The target is a phage-related protein from Pseudomonadota.

Target sequence: MKKLQAKFYRTQGGIEPAREFLKELDPLDRKTVGADVATVEFGWPVGMPTCRPLGNGLWEVRSRISNGRIVRVIFCIADEAMVLLHGFVKKSQKTPKTDLDLAKSRKKEMEK

Starting minibinder sequence: SYLSKEDKQHLKDIKFFYGIDQEYIDMYKIGKKLGIFSKEKADFKIEAFEDNQKEMKEDAEEILRKAREANQ

The predicted pose of the binder on its target:
Amino acid sequence: MKKLQAKFYRTQGGIEPAREFLKELDPLDRKTVGADVATVEFGWPVGMPTCRPLGNGLWEVRSRISNGRIVRVIFCIADEAMVLLHGFVKKSQKTPKTDLDLAKSRKKEMEK
Amino acid sequence: SYLSKEDKQHLKDIKFFYGIDQEYIDMYKIGKKLGIFSKEKADFKIEAFEDNQKEMKEDAEEILRKAREANQ
Repeated sequence: MKKLQAKFYRTQGGIEPAREFLKELDPLDRKTVGADVATVEFGWPVGMPTCRPLGNGLWEVRSRISNGRIVRVIFCIADEAMVLLHGFVKKSQKTPKTDLDLAKSRKKEMEK
Repeated sequence: SYLSKEDKQHLKDIKFFYGIDQEYIDMYKIGKKLGIFSKEKADFKIEAFEDNQKEMKEDAEEILRKAREANQ
């Protein structure tokens, strides 16, 4: 049984930004990220791909994909759902402030 | 220095996830020595967890630095 169920944050206009990001990845890279998200769903908070707290109820799961790139997916947890707020590719080890602020705003919009 | 409730919770979460990562690092190191994991698989996982720990340590240091600056 899953510990969390992954869901995509949806804007009022019906767009799911993290889903659109994942669609733009090569199929094998998308599969890698999906497998890491699934591991978080089943093992939260133990038995993980690399996952870290970002503060303010935000978390990040990281996937190493092709060409030395790292996909980062920022999520929050609501009612046993792992809500995927924002995905991006970054080679640096730090989550950029702009990506963190975007995820914060989406979490606030979701919670009103 | 003064830490907000949110900073205190963030630091607690960092400590918890840092410890989990350390357990996986230790497991892969032992498994590599015993031949349970290939060198390539173990090194890949160890590196990923160590990088994650480095980021969490940097986040904790930044939280503490900002708290000290706010109290000057």

Every structure and every effect on binding described here is a computed prediction, not a measurement.

## Round 1: Tyr28 and Phe44

The binder receives phenylalanine in place of Tyr28, which has no steady target contact, and glutamate in place of Phe44, which rests against target Arg64. The pair boosts predicted affinity and is kept, making this the template, the best design so far. Phe28 reaches target Met48, while Glu44 forms a salt bridge with Arg64, which binder Asp51 releases. Either the nonpolar contact or the new charge pairing could be responsible.

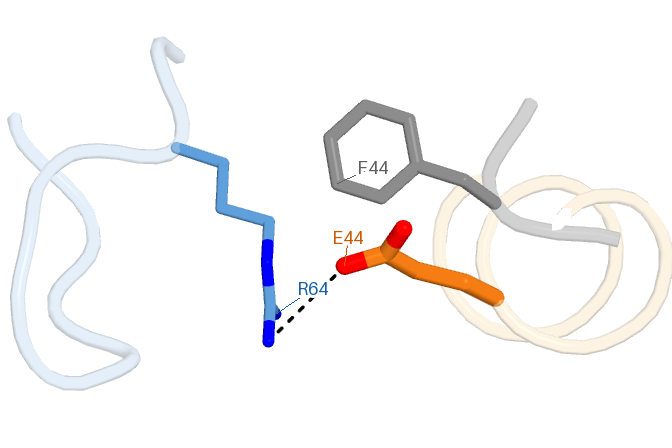
Glutamate (orange) in place of Phe44 (gray), with target Arg64 (blue). These views use one predicted model apiece and draw its polar contacts as dashes; the description keeps to bonds found in a majority of the models.

## Round 2: Phe17 and Asn52

Methionine goes in place of Phe17, which touches target Trp44, Pro45, Cys51, Pro53 and Trp59. Lysine replaces Asn52, which meets target Thr50 and hydrogen-bonds to Arg62 and the Cys51 backbone. Together they greatly weaken modelled binding. Met17 keeps only Pro53 and Trp59. Lys52 retains the backbone bond but loses Arg62 and brings a positive charge against target Arg52, a plausible source of repulsion.

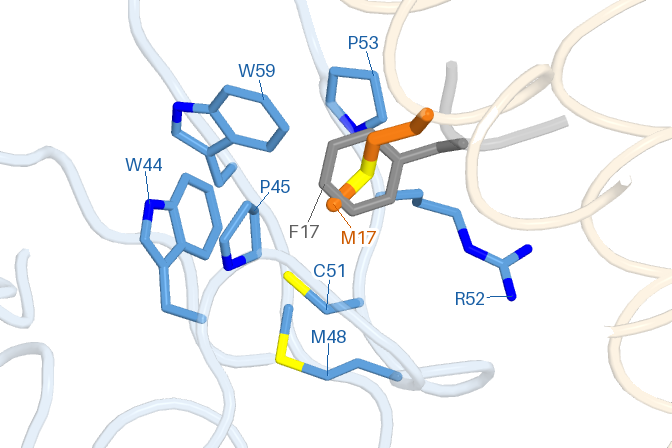
Methionine in place of Phe17, with target Trp44, Pro53 and Trp59.

## Round 3: Asn52 and Glu55

Methionine stands in place of the hydrogen-bonding Asn52, and glutamine in place of Glu55, which forms salt bridges with target Arg52, Arg62, Arg72 and Lys90. Introduced into the template, they produce a large predicted loss in binding. Both new side chains lie against Arg52, but the hydrogen bonds and salt bridges vanish. Packing apparently cannot replace polar recognition on this basic patch.

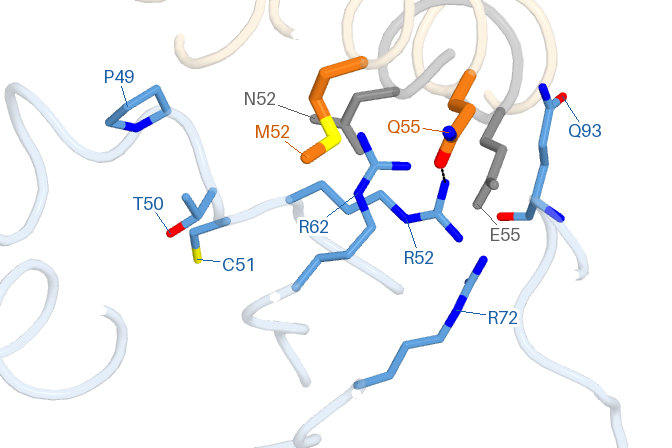
Methionine and glutamine in place of Asn52 and Glu55, with target Cys51, Arg52 and Arg62.

## Round 4: Asp21 and Asn52

Asparagine replaces Asp21, which grazes target Gly47 and Thr50, and glutamine replaces Asn52, the partner of target Cys51. Should these be adopted, the target is expected to be held more weakly. Both new amides hydrogen-bond to Thr50, but the Cys51 backbone bond is lost. Glutamine may be too long to position its amide as asparagine does.

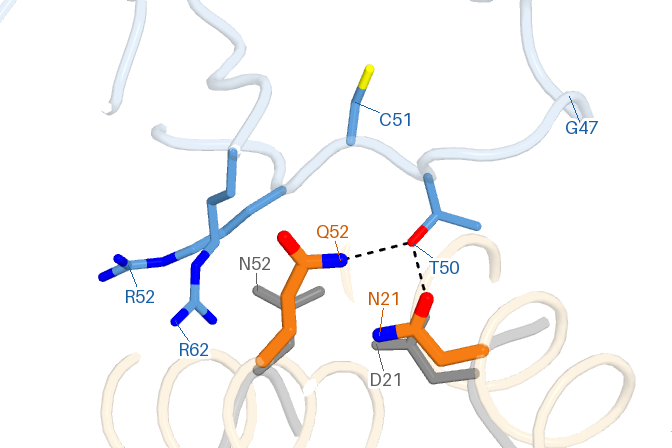
Asparagine and glutamine in place of Asp21 and Asn52, with target Thr50, Cys51 and Arg62.

## Round 5: Tyr24 and Phe28

Lysine goes in place of Tyr24, which covers target Gly47 and Met48, and tyrosine returns in place of Phe28, another neighbour of Met48. Computed engagement of the target wanes. Neither position now reaches Met48, and binder Glu44 parts from target Arg64; either loss could matter.

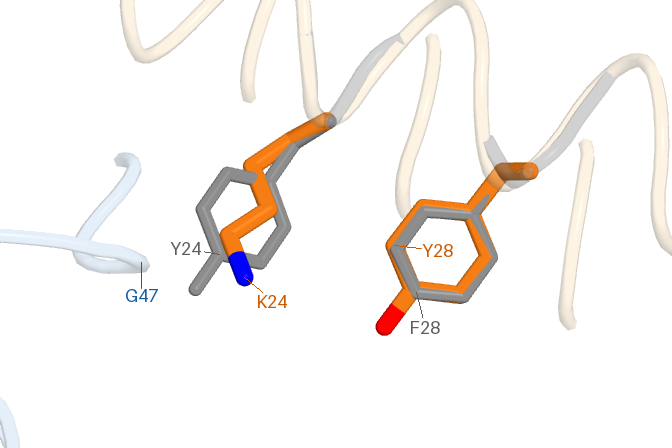
Lysine and tyrosine in place of Tyr24 and Phe28, with target Gly47 and the old binder overlaid on the new pose.

## Round 6: Tyr24 and Met27

Lysines are placed at both Tyr24, on target Gly47 and Met48, and Met27, which has no lasting target contact. The substitutions severely compromise predicted affinity. Lys24 touches only Gly47, Lys27 finds no partner, and binder Glu44 again loses target Arg64. Added positive charge probably suits this arginine-rich site poorly.

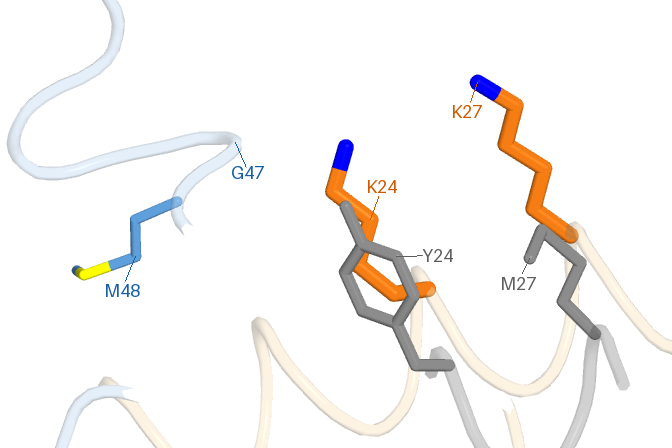
Lysines in place of Tyr24 and Met27, with target Gly47 and Met48.

## Round 7: His10 and Asp51

Threonine stands in place of His10, which lies along target Pro53, Leu54 and Gly55 and hydrogen-bonds to the Pro53 and Gly55 backbone. Asparagine replaces Asp51, which brushes target Arg62. The pair sharply weakens modelled binding. Asn51 remains peripheral, while Thr10 touches only Gly55, seemingly too short to reproduce the histidine's bonds.

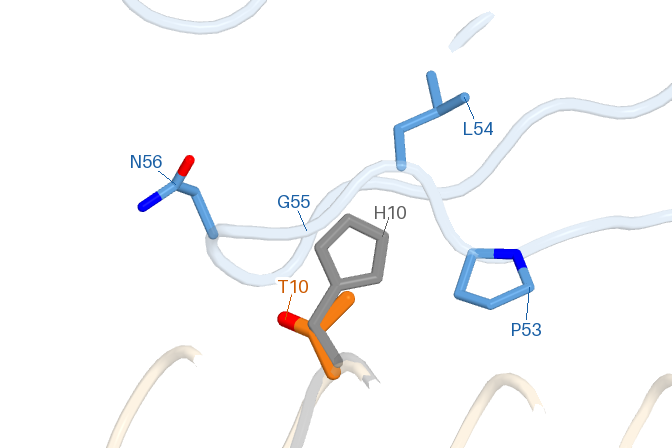
Threonine in place of His10, with target Pro53, Leu54 and Gly55.

## Round 8: His10 and Ile20

Tyrosine goes in place of the backbone-bonding His10, and threonine in place of Ile20, which skims target Gly47. In the template, they produce a computed loss in binding. Thr20 makes no steady contact. Tyr10 preserves the packing but trades the backbone bonds for one to target Arg52, suggesting that a ring alone is insufficient.

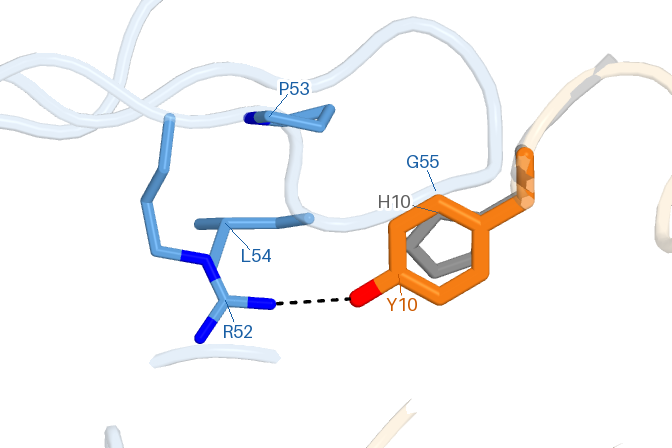
Tyrosine in place of His10, with target Arg52, Pro53, Leu54 and Gly55.

## Round 9: Tyr24 and Lys45

Phenylalanine replaces Tyr24 and isoleucine replaces Lys45; both old residues touch target Met48. With these adopted, the predicted hold on the target is weaker. Phe24 keeps the tyrosine's contacts and adds target Val46, whereas Ile45 leaves Met48. The cost may lie in losing the hydroxyl or the lysine's long reach.

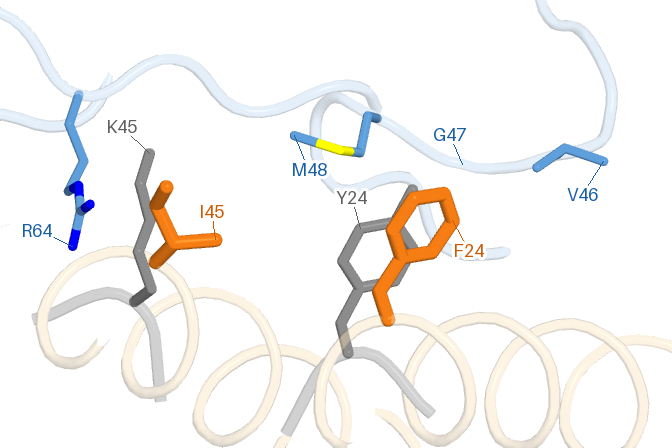
Phenylalanine and isoleucine in place of Tyr24 and Lys45, with target Val46, Gly47 and Met48.

## Round 10: Glu6 and Phe49

Glycine goes in place of Glu6, which hydrogen-bonds to the target's Asn56 backbone, and methionine in place of Phe49, which sits on target Met48 and Thr50. Modelled engagement intensifies, and this variant becomes the template. Gly6 gives up Asn56, and Met49 keeps the ring's partners. A flexible side chain may fit more comfortably, but the contacts do not explain the gain.

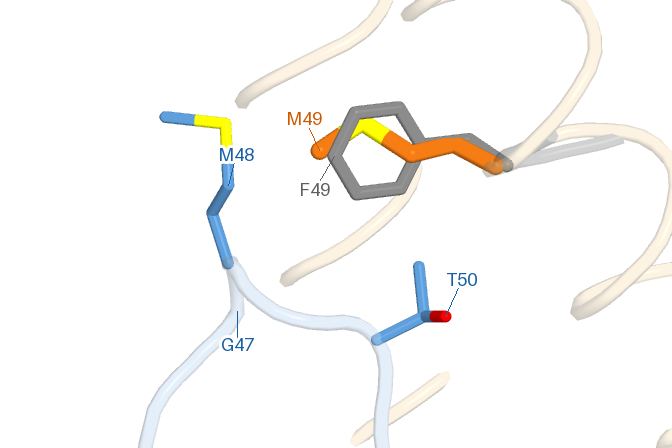
Methionine in place of Phe49, with target Gly47, Met48 and Thr50.

## Round 11: Phe17 and Phe28

Serine replaces Phe17, nestled among the target's tryptophans and prolines, and aspartate replaces Phe28, beside target Met48. The substitutions badly compromise computed affinity. The binder cannot be placed reliably, so its new contacts are unknown. Putting small polar groups opposite nonpolar surface is the likely cause.

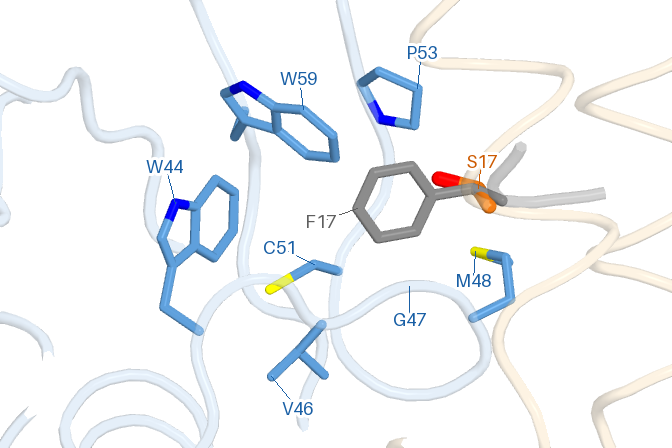
Serine in place of Phe17, with target Trp44, Cys51, Pro53 and Trp59.

## Round 12: Tyr24 and Glu44

Phenylalanine stands in place of Tyr24, over target Gly47 and Met48, and aspartate in place of Glu44, paired with target Arg64. This weakens predicted binding. Phe24 again adds target Val46, but the shorter Asp44 scarcely reaches Arg64. The broken salt bridge is a reasonable explanation, though the missing hydroxyl may contribute.

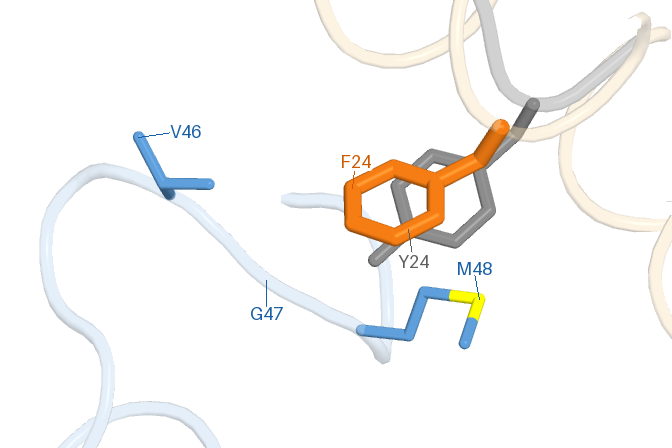
Phenylalanine in place of Tyr24, with target Val46, Gly47 and Met48.

## Round 13: Glu55 and Asp59

Aspartate replaces Glu55, which pairs with target Arg52, Arg62 and Arg72, and leucine replaces Asp59, also paired with Arg52. Introduced into the template, they produce a steep loss in modelled binding. Asp55 holds Arg52 and Arg62 but misses Arg72, and Leu59 only grazes target Pro53. Shortening one acid while removing another probably leaves the arginines less well matched.

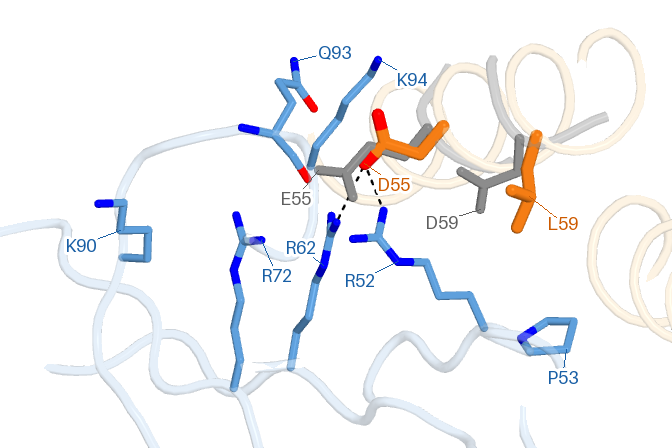
Aspartate and leucine in place of Glu55 and Asp59, with target Arg52, Pro53, Arg62 and Arg72.

## Round 14: Phe17 and Asp59

Methionine goes in place of Phe17, on the target's tryptophan and proline patch, and threonine in place of Asp59, salt-bridged to target Arg52. With both adopted, the target is expected to be held more tightly, and they enter the template. Met17 touches target Cys51, Pro53 and Trp59, while binder Ile20 settles onto target Pro45 and Val46. This repacking may outweigh the salt bridge lost with Thr59 and the departure of binder Tyr24 and Phe28 from target Met48. It also points to Lys52 as the likelier problem in round 2.

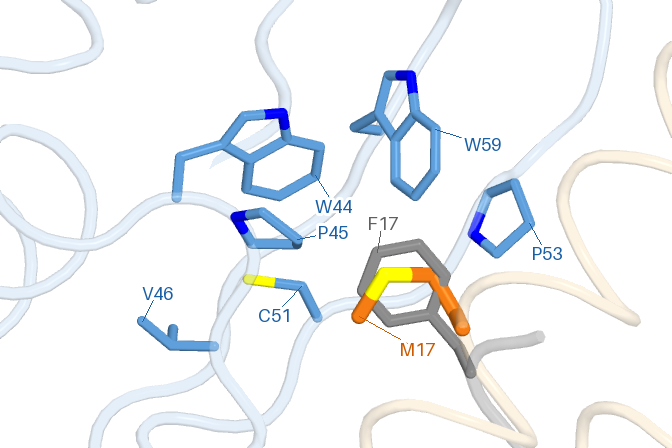
Methionine in place of Phe17, with target Pro45, Cys51, Pro53 and Trp59.

## Round 15: His10 and Glu55

Arginine replaces His10, bonded to the target's Pro53 and Gly55 backbone, and aspartate replaces Glu55, now paired with target Arg52 and Arg62. Predicted engagement wanes drastically, and no dependable bound arrangement emerges. Both polar anchors may be disturbed, but there are no contacts to confirm it.

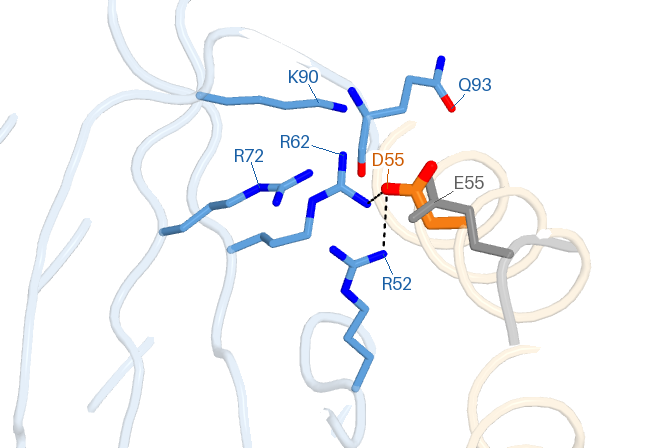
Aspartate in place of Glu55, with target Arg52, Arg62 and Arg72.

## Round 16: Tyr24 and Asn52

Leucine stands in place of Tyr24, now on target Val46 and Gly47, and serine in place of Asn52, on target Thr50 and Cys51. The pair heavily compromises modelled affinity. Leu24 loses Val46, and Ser52 loses the Cys51 backbone bond. Both smaller side chains appear to fall short of their partners.

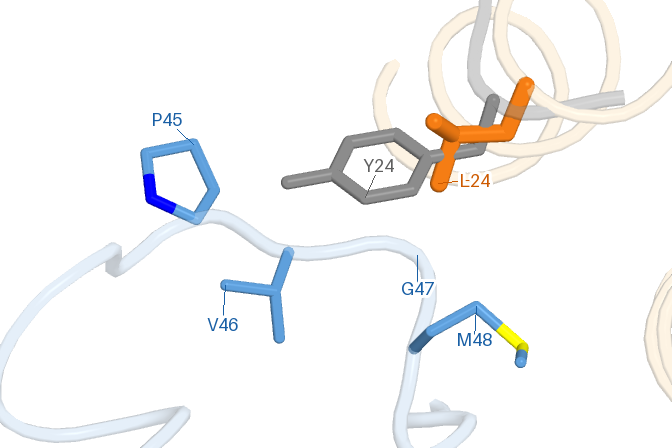
Leucine in place of Tyr24, with target Val46 and Gly47.

## Round 17: Met17 and Met49

Phenylalanine returns in place of Met17, on target Cys51, Pro53 and Trp59, and histidine replaces Met49, on target Gly47 and Met48. They weaken computed binding. Phe17 regains target Trp44 and Pro45, but binder Ile20 loses Pro45 and Val46, and His49 shifts to target Thr50. The methionines may allow a better overall fit against this loop, though their effects cannot be separated.

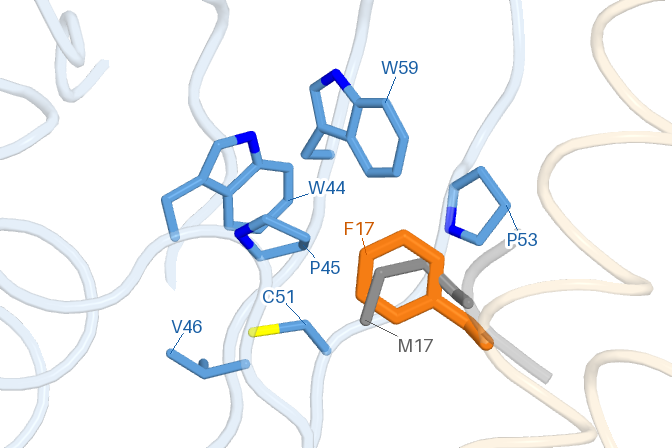
Phenylalanine in place of Met17, with target Trp44, Pro45, Pro53 and Trp59.

## Round 18: Ile20 and Asn52

Threonine goes in place of Ile20, against target Pro45 and Val46, and methionine in place of Asn52, bonded to the target's Cys51 backbone. In the template, they produce a large predicted loss in binding. Thr20 moves to target Gly47, and Met52 spreads over target Thr50, Cys51, Arg52 and Arg62 without a hydrogen bond. As in round 3, broader packing seems a poor exchange, and the lost isoleucine contacts may add to the cost.

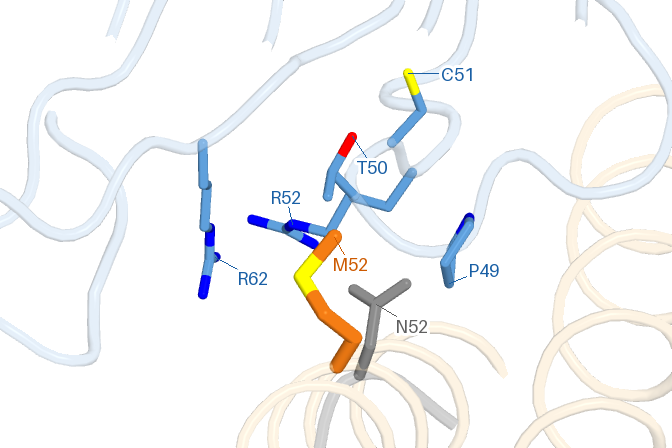
Methionine in place of Asn52, with target Thr50, Cys51, Arg52 and Arg62.

## The resulting design

The best design is the template from round 14, predicted to bind far better than the start. It carries Gly6, Met17, Phe28, Glu44, Met49 and Thr59.

Final sequence: SYLSKGDKQHLKDIKFMYGIDQEYIDMFKIGKKLGIFSKEKADEKIEAMEDNQKEMKETAEEILRKAREANQ

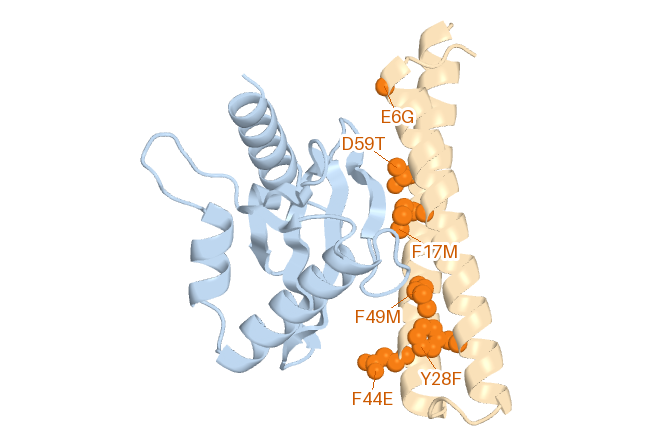
The final complex, with the target pale blue, the binder pale orange and side chains that differ from the start as orange spheres.

Because the substitutions come in pairs, preferences at single positions are inferences. The predictions favor polar side chains of the right reach: binder His10 for the target's Pro53 and Gly55 backbone, and binder Asn52 for its Cys51 backbone. They also favor glutamate over aspartate at binder positions 44 and 55, the first facing target Arg64 and the second Arg52 and Arg62.

Around these anchors, they favor largely nonpolar packing: binder Met17 on target Cys51, Pro53 and Trp59, and binder Ile20, Tyr24, Met49 and the long chain of Lys45 along the target loop from Pro45 to Met48. The contacts of the original Glu6 and Asp59 appear dispensable. The predictions disfavor replacing His10 or Asn52, shortening or neutralizing the salt-bridging glutamates, adding lysine at binder positions 24 or 52, and putting small polar residues against the target's nonpolar surface.